# Editing a nanobody against an archaeal dephospho-CoA kinase

The nanobody covered an exposed β-strand and the neighboring loops and helices of GTP-dependent dephospho-CoA kinase from a Thermoproteota archaeon. This surface mixed nonpolar side chains with charged ones, many of them acidic.

Target sequence: MLLKGNELVVDVKLRDECRAILAKPRGPLRKSLGAEVFRGCRLIVAVGDRVSASLVEAGVEPDVAIVDMMEKRERVDLPALLLGRRVIETGNPAGTITREAWRSVQDAIAAAIGGEKVTVLVDGEEDLLGFPAVILSPIDAAVVYGQPGRGAVVVRVDEERRTEAIELLERCFEPYGQWGN

Starting nanobody: QVKLEESGGGLVQAGGSLRLSCAASERILDRYNPAWFRQAPGAEREFVAVIYRRTGVTYYADSVKGRFTISRDNAKVTVYLQMNNLKREDTAVYFCAVLDSRDFTLRADGVDYWGQGTQVTVSS

Computed backbone of the complex, before any changes:
Amino acid sequence: MLLKGNELVVDVKLRDECRAILAKPRGPLRKSLGAEVFRGCRLIVAVGDRVSASLVEAGVEPDVAIVDMMEKRERVDLPALLLGRRVIETGNPAGTITREAWRSVQDAIAAAIGGEKVTVLVDGEEDLLGFPAVILSPIDAAVVYGQPGRGAVVVRVDEERRTEAIELLERCFEPYGQWGN
Amino acid sequence: QVKLEESGGGLVQAGGSLRLSCAASERILDRYNPAWFRQAPGAEREFVAVIYRRTGVTYYADSVKGRFTISRDNAKVTVYLQMNNLKREDTAVYFCAVLDSRDFTLRADGVDYWGQGTQVTVSS
């Protein structure tokens, strides 16, 4: 088991055979992200630079934004709002979920439940951090991530979505790192 | 013991430039985000610029964006603030500061360690 309670017990990497499984959208696709999409949501968690920028441009400030500020190895600008609030820096190499990044998302969500707005600034890639975003968010949170060429996916967190994310994590990820050293 | 020592302040004409330096003791830049704050007479200390240590991302107060550049030299454990096109409103004591990289805000009450400050005076 990769999880003990809400904690990742080992750094993990995505199994190659699961990439197609993860390409399927896990919620409704939206072409615009106005406030009406999030009516009744307890919390908004954005995963990705473009989604985070789109939310702010639509007048929706995500409670948690998980970003790396990179596109094709070049810095990209984000709305200043996302960097002028509380920031947690973390590392997360491509194709992985690290315990450090998992803990950073956990801390950001806990702070957001307490009323803060937090940006998780990732050294590496942030796309797989959708897993801790779904698993660790409260019921009725909205987790938003981009689907290339299709718009944004909005996952409304409930017990089914959380269970599915946990099962997919256990199925599609394996321990990562140097053995025995 | 953490020590931050600023240098490079002084008197400059409006439109001119200055470069501030902050020498840090030990390997402070491996654990903290270096920043600059400033305090005009009668005002509270206000945020100027930060560089996030892990990513190298920079962020600036609106009042200095496009005119000031924060940078660092990790080998020398030194942080710089290049200030161009200086205005009278930039007159202040400038403080080198560091913020805990795990959990911080860009307010003065979020600063873990302060330098002693260096005066920058912009004349007309």

Residues are numbered sequentially along each chain, without an antibody numbering scheme. At the outset, binder N33 in CDR1 hydrogen-bonded to target E89, while CDR2 lay across a patch that included target M69, V87 and L121. In CDR3, binder D103 formed a salt bridge with target R86, and binder F104 rested on target V87. All structures and binding effects were computed, and none was tested by experiment.

## Round 1: Y52L

Y52L in CDR2 was predicted to be beneficial and gave the current lead. Tyrosine had touched target V87, E89 and L121, whereas leucine kept only E89. However, binder S101 gained a backbone hydrogen bond with target E89, and binder Y59 exchanged target A80 for L82. The smaller side chain may have let the surrounding loops settle differently.

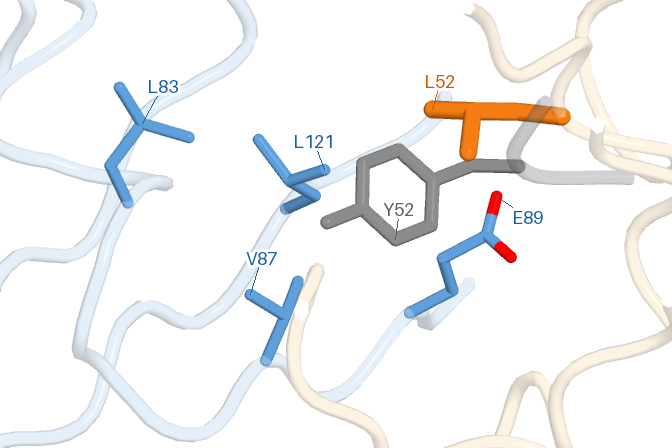
Y52L, with the old side chain in gray, the new in orange, and target L83, V87, E89 and L121 in blue. These views use one predicted model apiece and draw its polar contacts as dashes; the text goes by what most predictions agree on, which may be fewer bonds.

## Round 2: L52F/R102K

L52F/R102K was predicted to be neutral, so the lead stayed. Phenylalanine added packing against target L82 and L121, while lysine in CDR3 lost the arginine's salt bridge to target D107. Gain and loss may have canceled, though neither edit was tried alone.

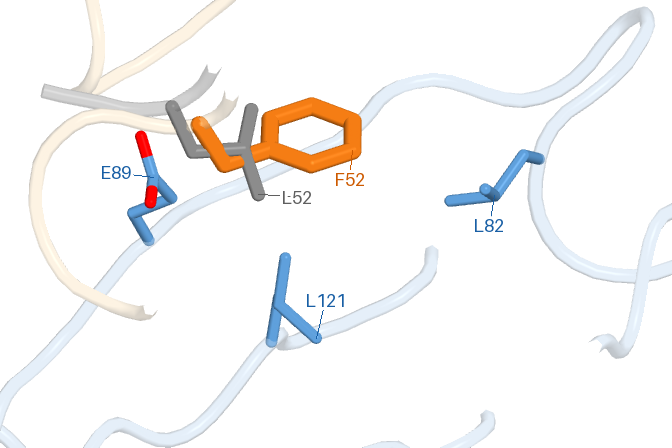
L52F beside target L82, E89 and L121.

## Round 3: L52E/S101R

With L52E/S101R, the design ranked far lower and was discarded. Both original residues had contacted target E89, but the variant could not be placed reliably. Repulsion between the new glutamate and target E89 was plausible, as was crowding by the arginine.

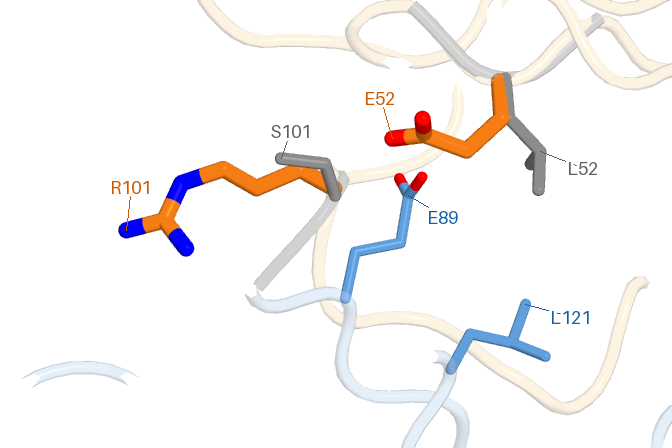
L52E/S101R laid onto the earlier pose, near target E89 and L121.

## Round 4: F104Y/D112L

The CDR3 pair F104Y/D112L was predicted to strengthen binding greatly, and both edits were kept. Tyrosine preserved the packing and backbone hydrogen bond with target V87, then added packing and a hydrogen bond to target E89. The backbone bond to E89 passed from binder S101 to R102. Binder position 112 made no lasting contact, so tyrosine seemed the likelier contributor, but this round did not separate them.

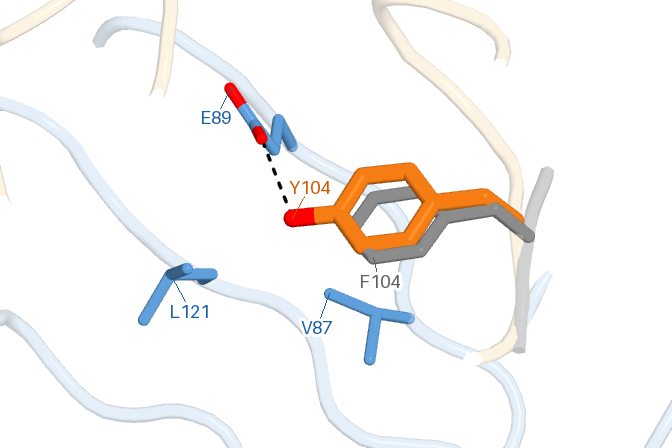
F104Y among target V87, E89 and L121.

## Round 5: Y59K/S101N/R107N

Y59K/S101N/R107N made a far poorer predicted binder and was dropped. Binder Y59 had lain against target M69 and L82, while binder S101 and R107 had only grazed the surface. Lysine may have suited that nonpolar patch badly, but with no dependable model of the complex, the cause remained open.

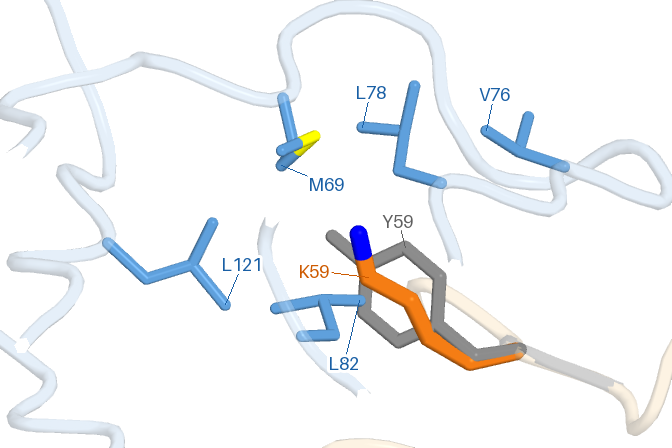
Y59K laid onto the earlier pose, near target M69, L78, L82 and L121.

## Round 6: G56E/T58I/R102L

Far inferior by the score, G56E/T58I/R102L was also rejected. Leucine retained the backbone bond to target E89 but lost arginine's hydrogen bond to target S104 and salt bridge to D107. Binder N33 and L52 lost contact with target E89 too. In CDR2, E56 found no steady partner and I58 only brushed target R75. The lost polar contacts may have mattered, but any of the edits could have contributed.

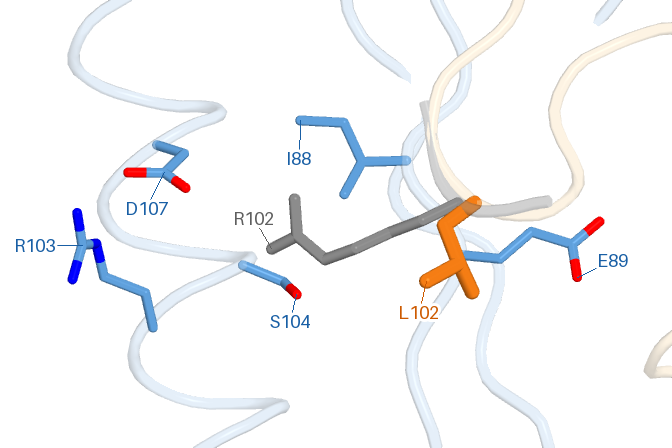
R102L with target E89, S104 and D107.

## Round 7: G56D

G56D alone was predicted to be strongly deleterious and was not kept. This CDR2 glycine had no persistent target contact, and the variant's placement was uncertain, so contacts offered no explanation. Glycine permits backbone angles that other residues disfavor, and the loop may have needed them. Added negative charge near an acidic surface was another possibility.

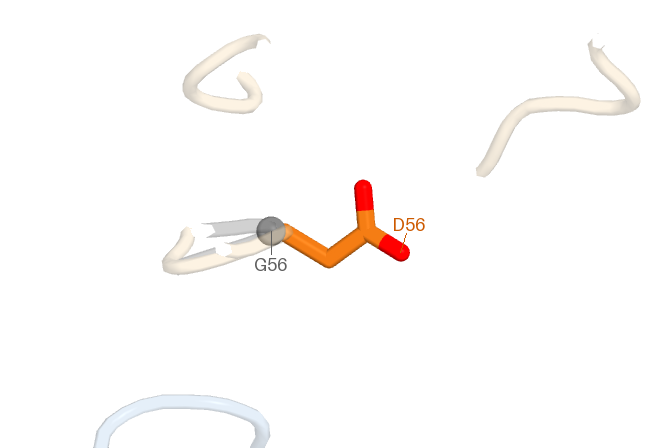
G56D laid onto the earlier pose, with no target residue near enough to draw.

## Round 8: L52Y/Y59M

L52Y/Y59M ranked far below the current lead, which stood. It reversed the favorable first edit and removed the ring that had rested on target M69 and L82. Either change could have hurt, and no trustworthy binding arrangement emerged.

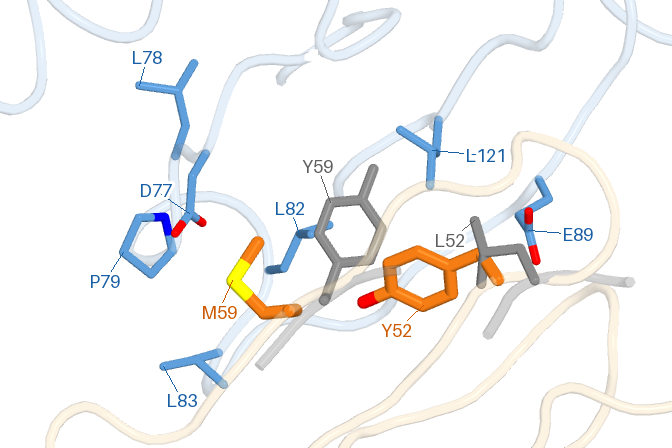
L52Y/Y59M near target L78, L82, E89 and L121.

## Round 9: T58A

T58A produced a better predicted binder and became the current lead. Neither residue engaged the target steadily. Nearby, binder L52 and T55 gained packing against target M69 as binder Y59 lost it, and binder V57 reached target E71. The benefit was probably indirect, through an adjustment of CDR2.

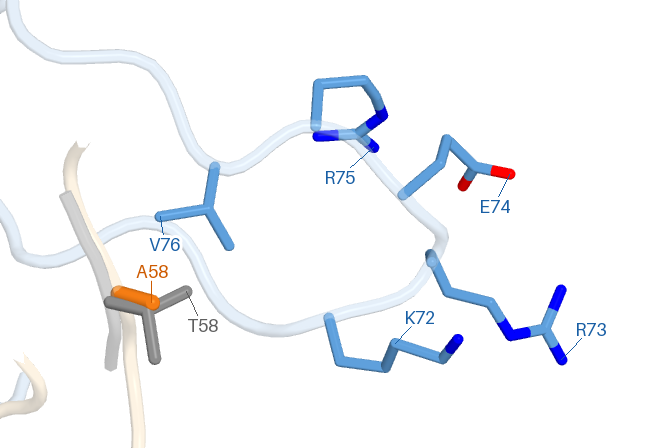
T58A beside the target segment from K72 to V76.

## Round 10: S101E/D103G

S101E/D103G was predicted to weaken binding greatly and was set aside. Glycine removed the salt bridge to target R86. Glutamate took over binder R102's backbone bond to target E89 but brought like charges together. Both changes looked electrostatically costly, although their shares were unresolved.

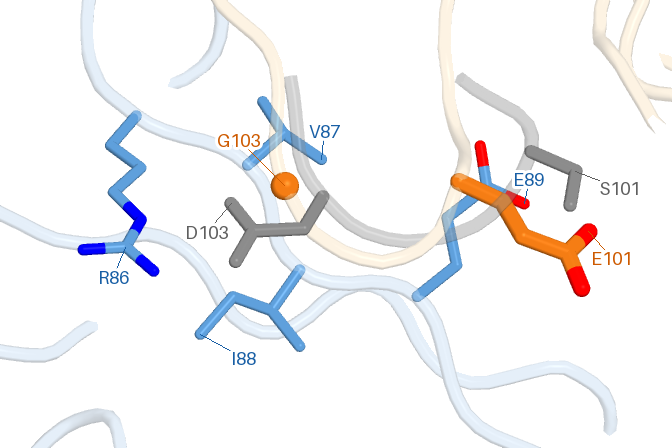
S101E/D103G along target R86, V87, I88 and E89.

## Round 11: Y104L

The single edit Y104L ranked far lower, so tyrosine stayed. Leucine still touched target V87 but lost the contacts with E89, and its backbone bonded to target G84 and R85 instead of V87. The nanobody shifted, and its N33 also let go of target E89. Tyrosine thus appeared to help align CDR3 with the target strand.

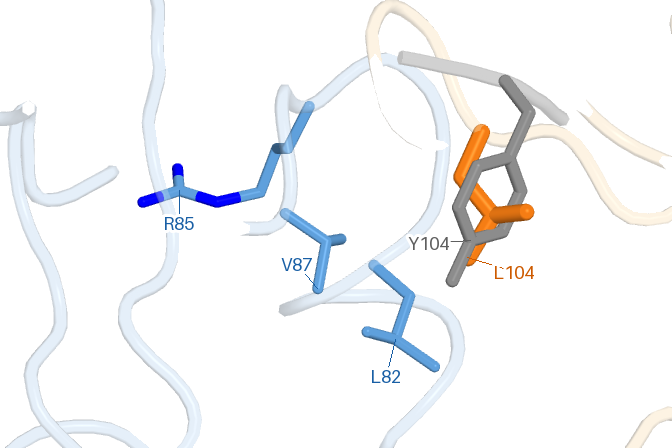
Y104L near target L82, R85 and V87, with the old binder laid onto the new pose.

## Round 12: N33H

N33H in CDR1 was inferior by the score and was not adopted. Histidine still hydrogen-bonded to target E89, but binder L52 lost its packing there, and binder R54 lost both its contact with target T90 and its salt bridge to target E100. The larger ring may have displaced its neighbors.

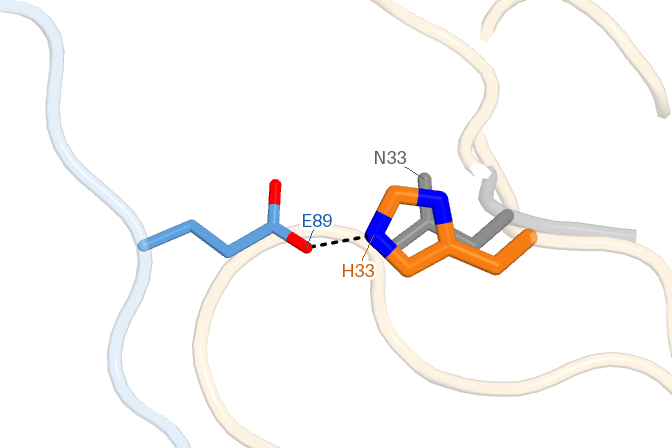
N33H next to target E89.

## Round 13: L52F/Y104E

L52F/Y104E proved a far poorer predicted binder, leaving the lead unchanged. Its position on the target was unreliable. Because L52F had appeared in a neutral pair, suspicion fell on Y104E, which removed the ring from target V87 and replaced a hydrogen-bond donor to target E89 with a like charge.

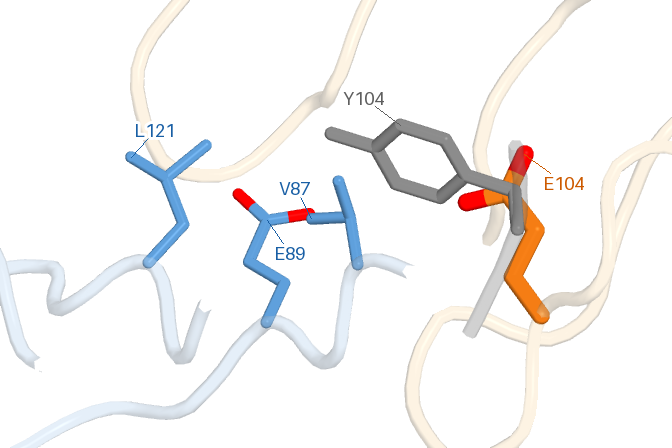
Y104E with target V87, E89 and L121.

## Round 14: I28T/P34M/R53K

I28T/P34M/R53K ranked higher, and all three edits were carried forward. None of these CDR1 and CDR2 positions held a steady target contact before or after, so contacts did not explain the gain. Replacing proline might have relaxed the backbone beside binder N33, but no variant isolated that edit.

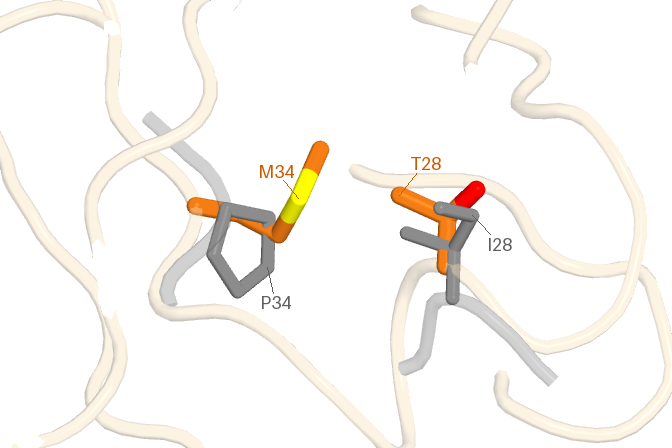
I28T/P34M, with no target residue near enough to draw.

## Round 15: R31I/D100P/Y104F

R31I/D100P/Y104F was predicted to be deleterious and was discarded. Phenylalanine kept tyrosine's packing and backbone bond but lacked the hydroxyl that bonded to target E89. Binder R54 traded its salt bridge with target E89 for one with D123, and binder K65 gained one with target D77. The missing hydroxyl was a plausible cause, although binder positions 31 and 100, which lacked stable target contacts, could have acted through loop shape.

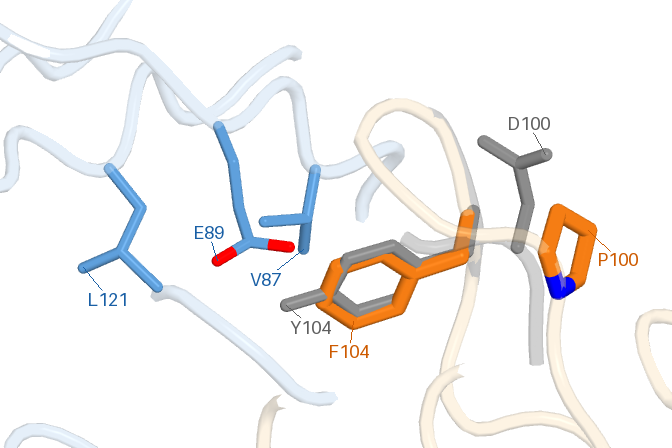
D100P/Y104F, shown with target V87, E89 and L121.

## The final design and what the target favored

The best design came from round 14. It carried I28T/P34M/Y52L/R53K/T58A/F104Y/D112L, ranked far higher than the start, and had a confidently modeled interface.

Final nanobody: QVKLEESGGGLVQAGGSLRLSCAASERTLDRYNMAWFRQAPGAEREFVAVILKRTGVAYYADSVKGRFTISRDNAKVTVYLQMNNLKREDTAVYFCAVLDSRDYTLRADGVLYWGQGTQVTVSS

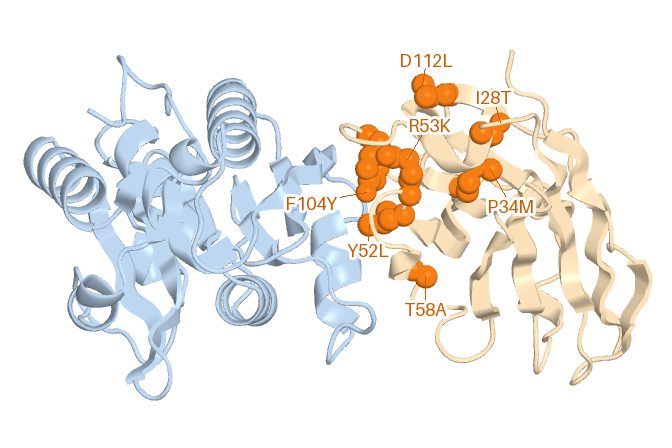
The final complex, with the target in pale blue, the binder in pale orange, and side chains that differ from the start as orange spheres.

The predictions favored a binder organized around the target strand from R86 to E89. Binder R102 and Y104 paired with its backbone, while the side chains of binder N33, R54 and Y104 converged on target E89. Tyrosine, offering both a ring and a hydrogen-bond donor, did best at binder position 104, and compact asparagine was preferred to histidine at 33.

Complementary charges flanked this center, with binder R54 meeting target E100, binder R102 meeting target D107, and binder D103 meeting target R86. Binder F47, Y59 and L106 covered the nonpolar patch around target L82 and L83. Within CDR2, the predictions preferred leucine to tyrosine at 52, with phenylalanine possibly tolerated, and favored glycine at 56 and alanine at 58.

The models argued against aspartate at binder position 56 and leucine at 104. Less directly, because the evidence came from combined edits, they also disfavored acidic residues near target E89 (binder positions 52, 101 and 104), removal of the ring at binder position 59, and loss of the flanking salt bridges.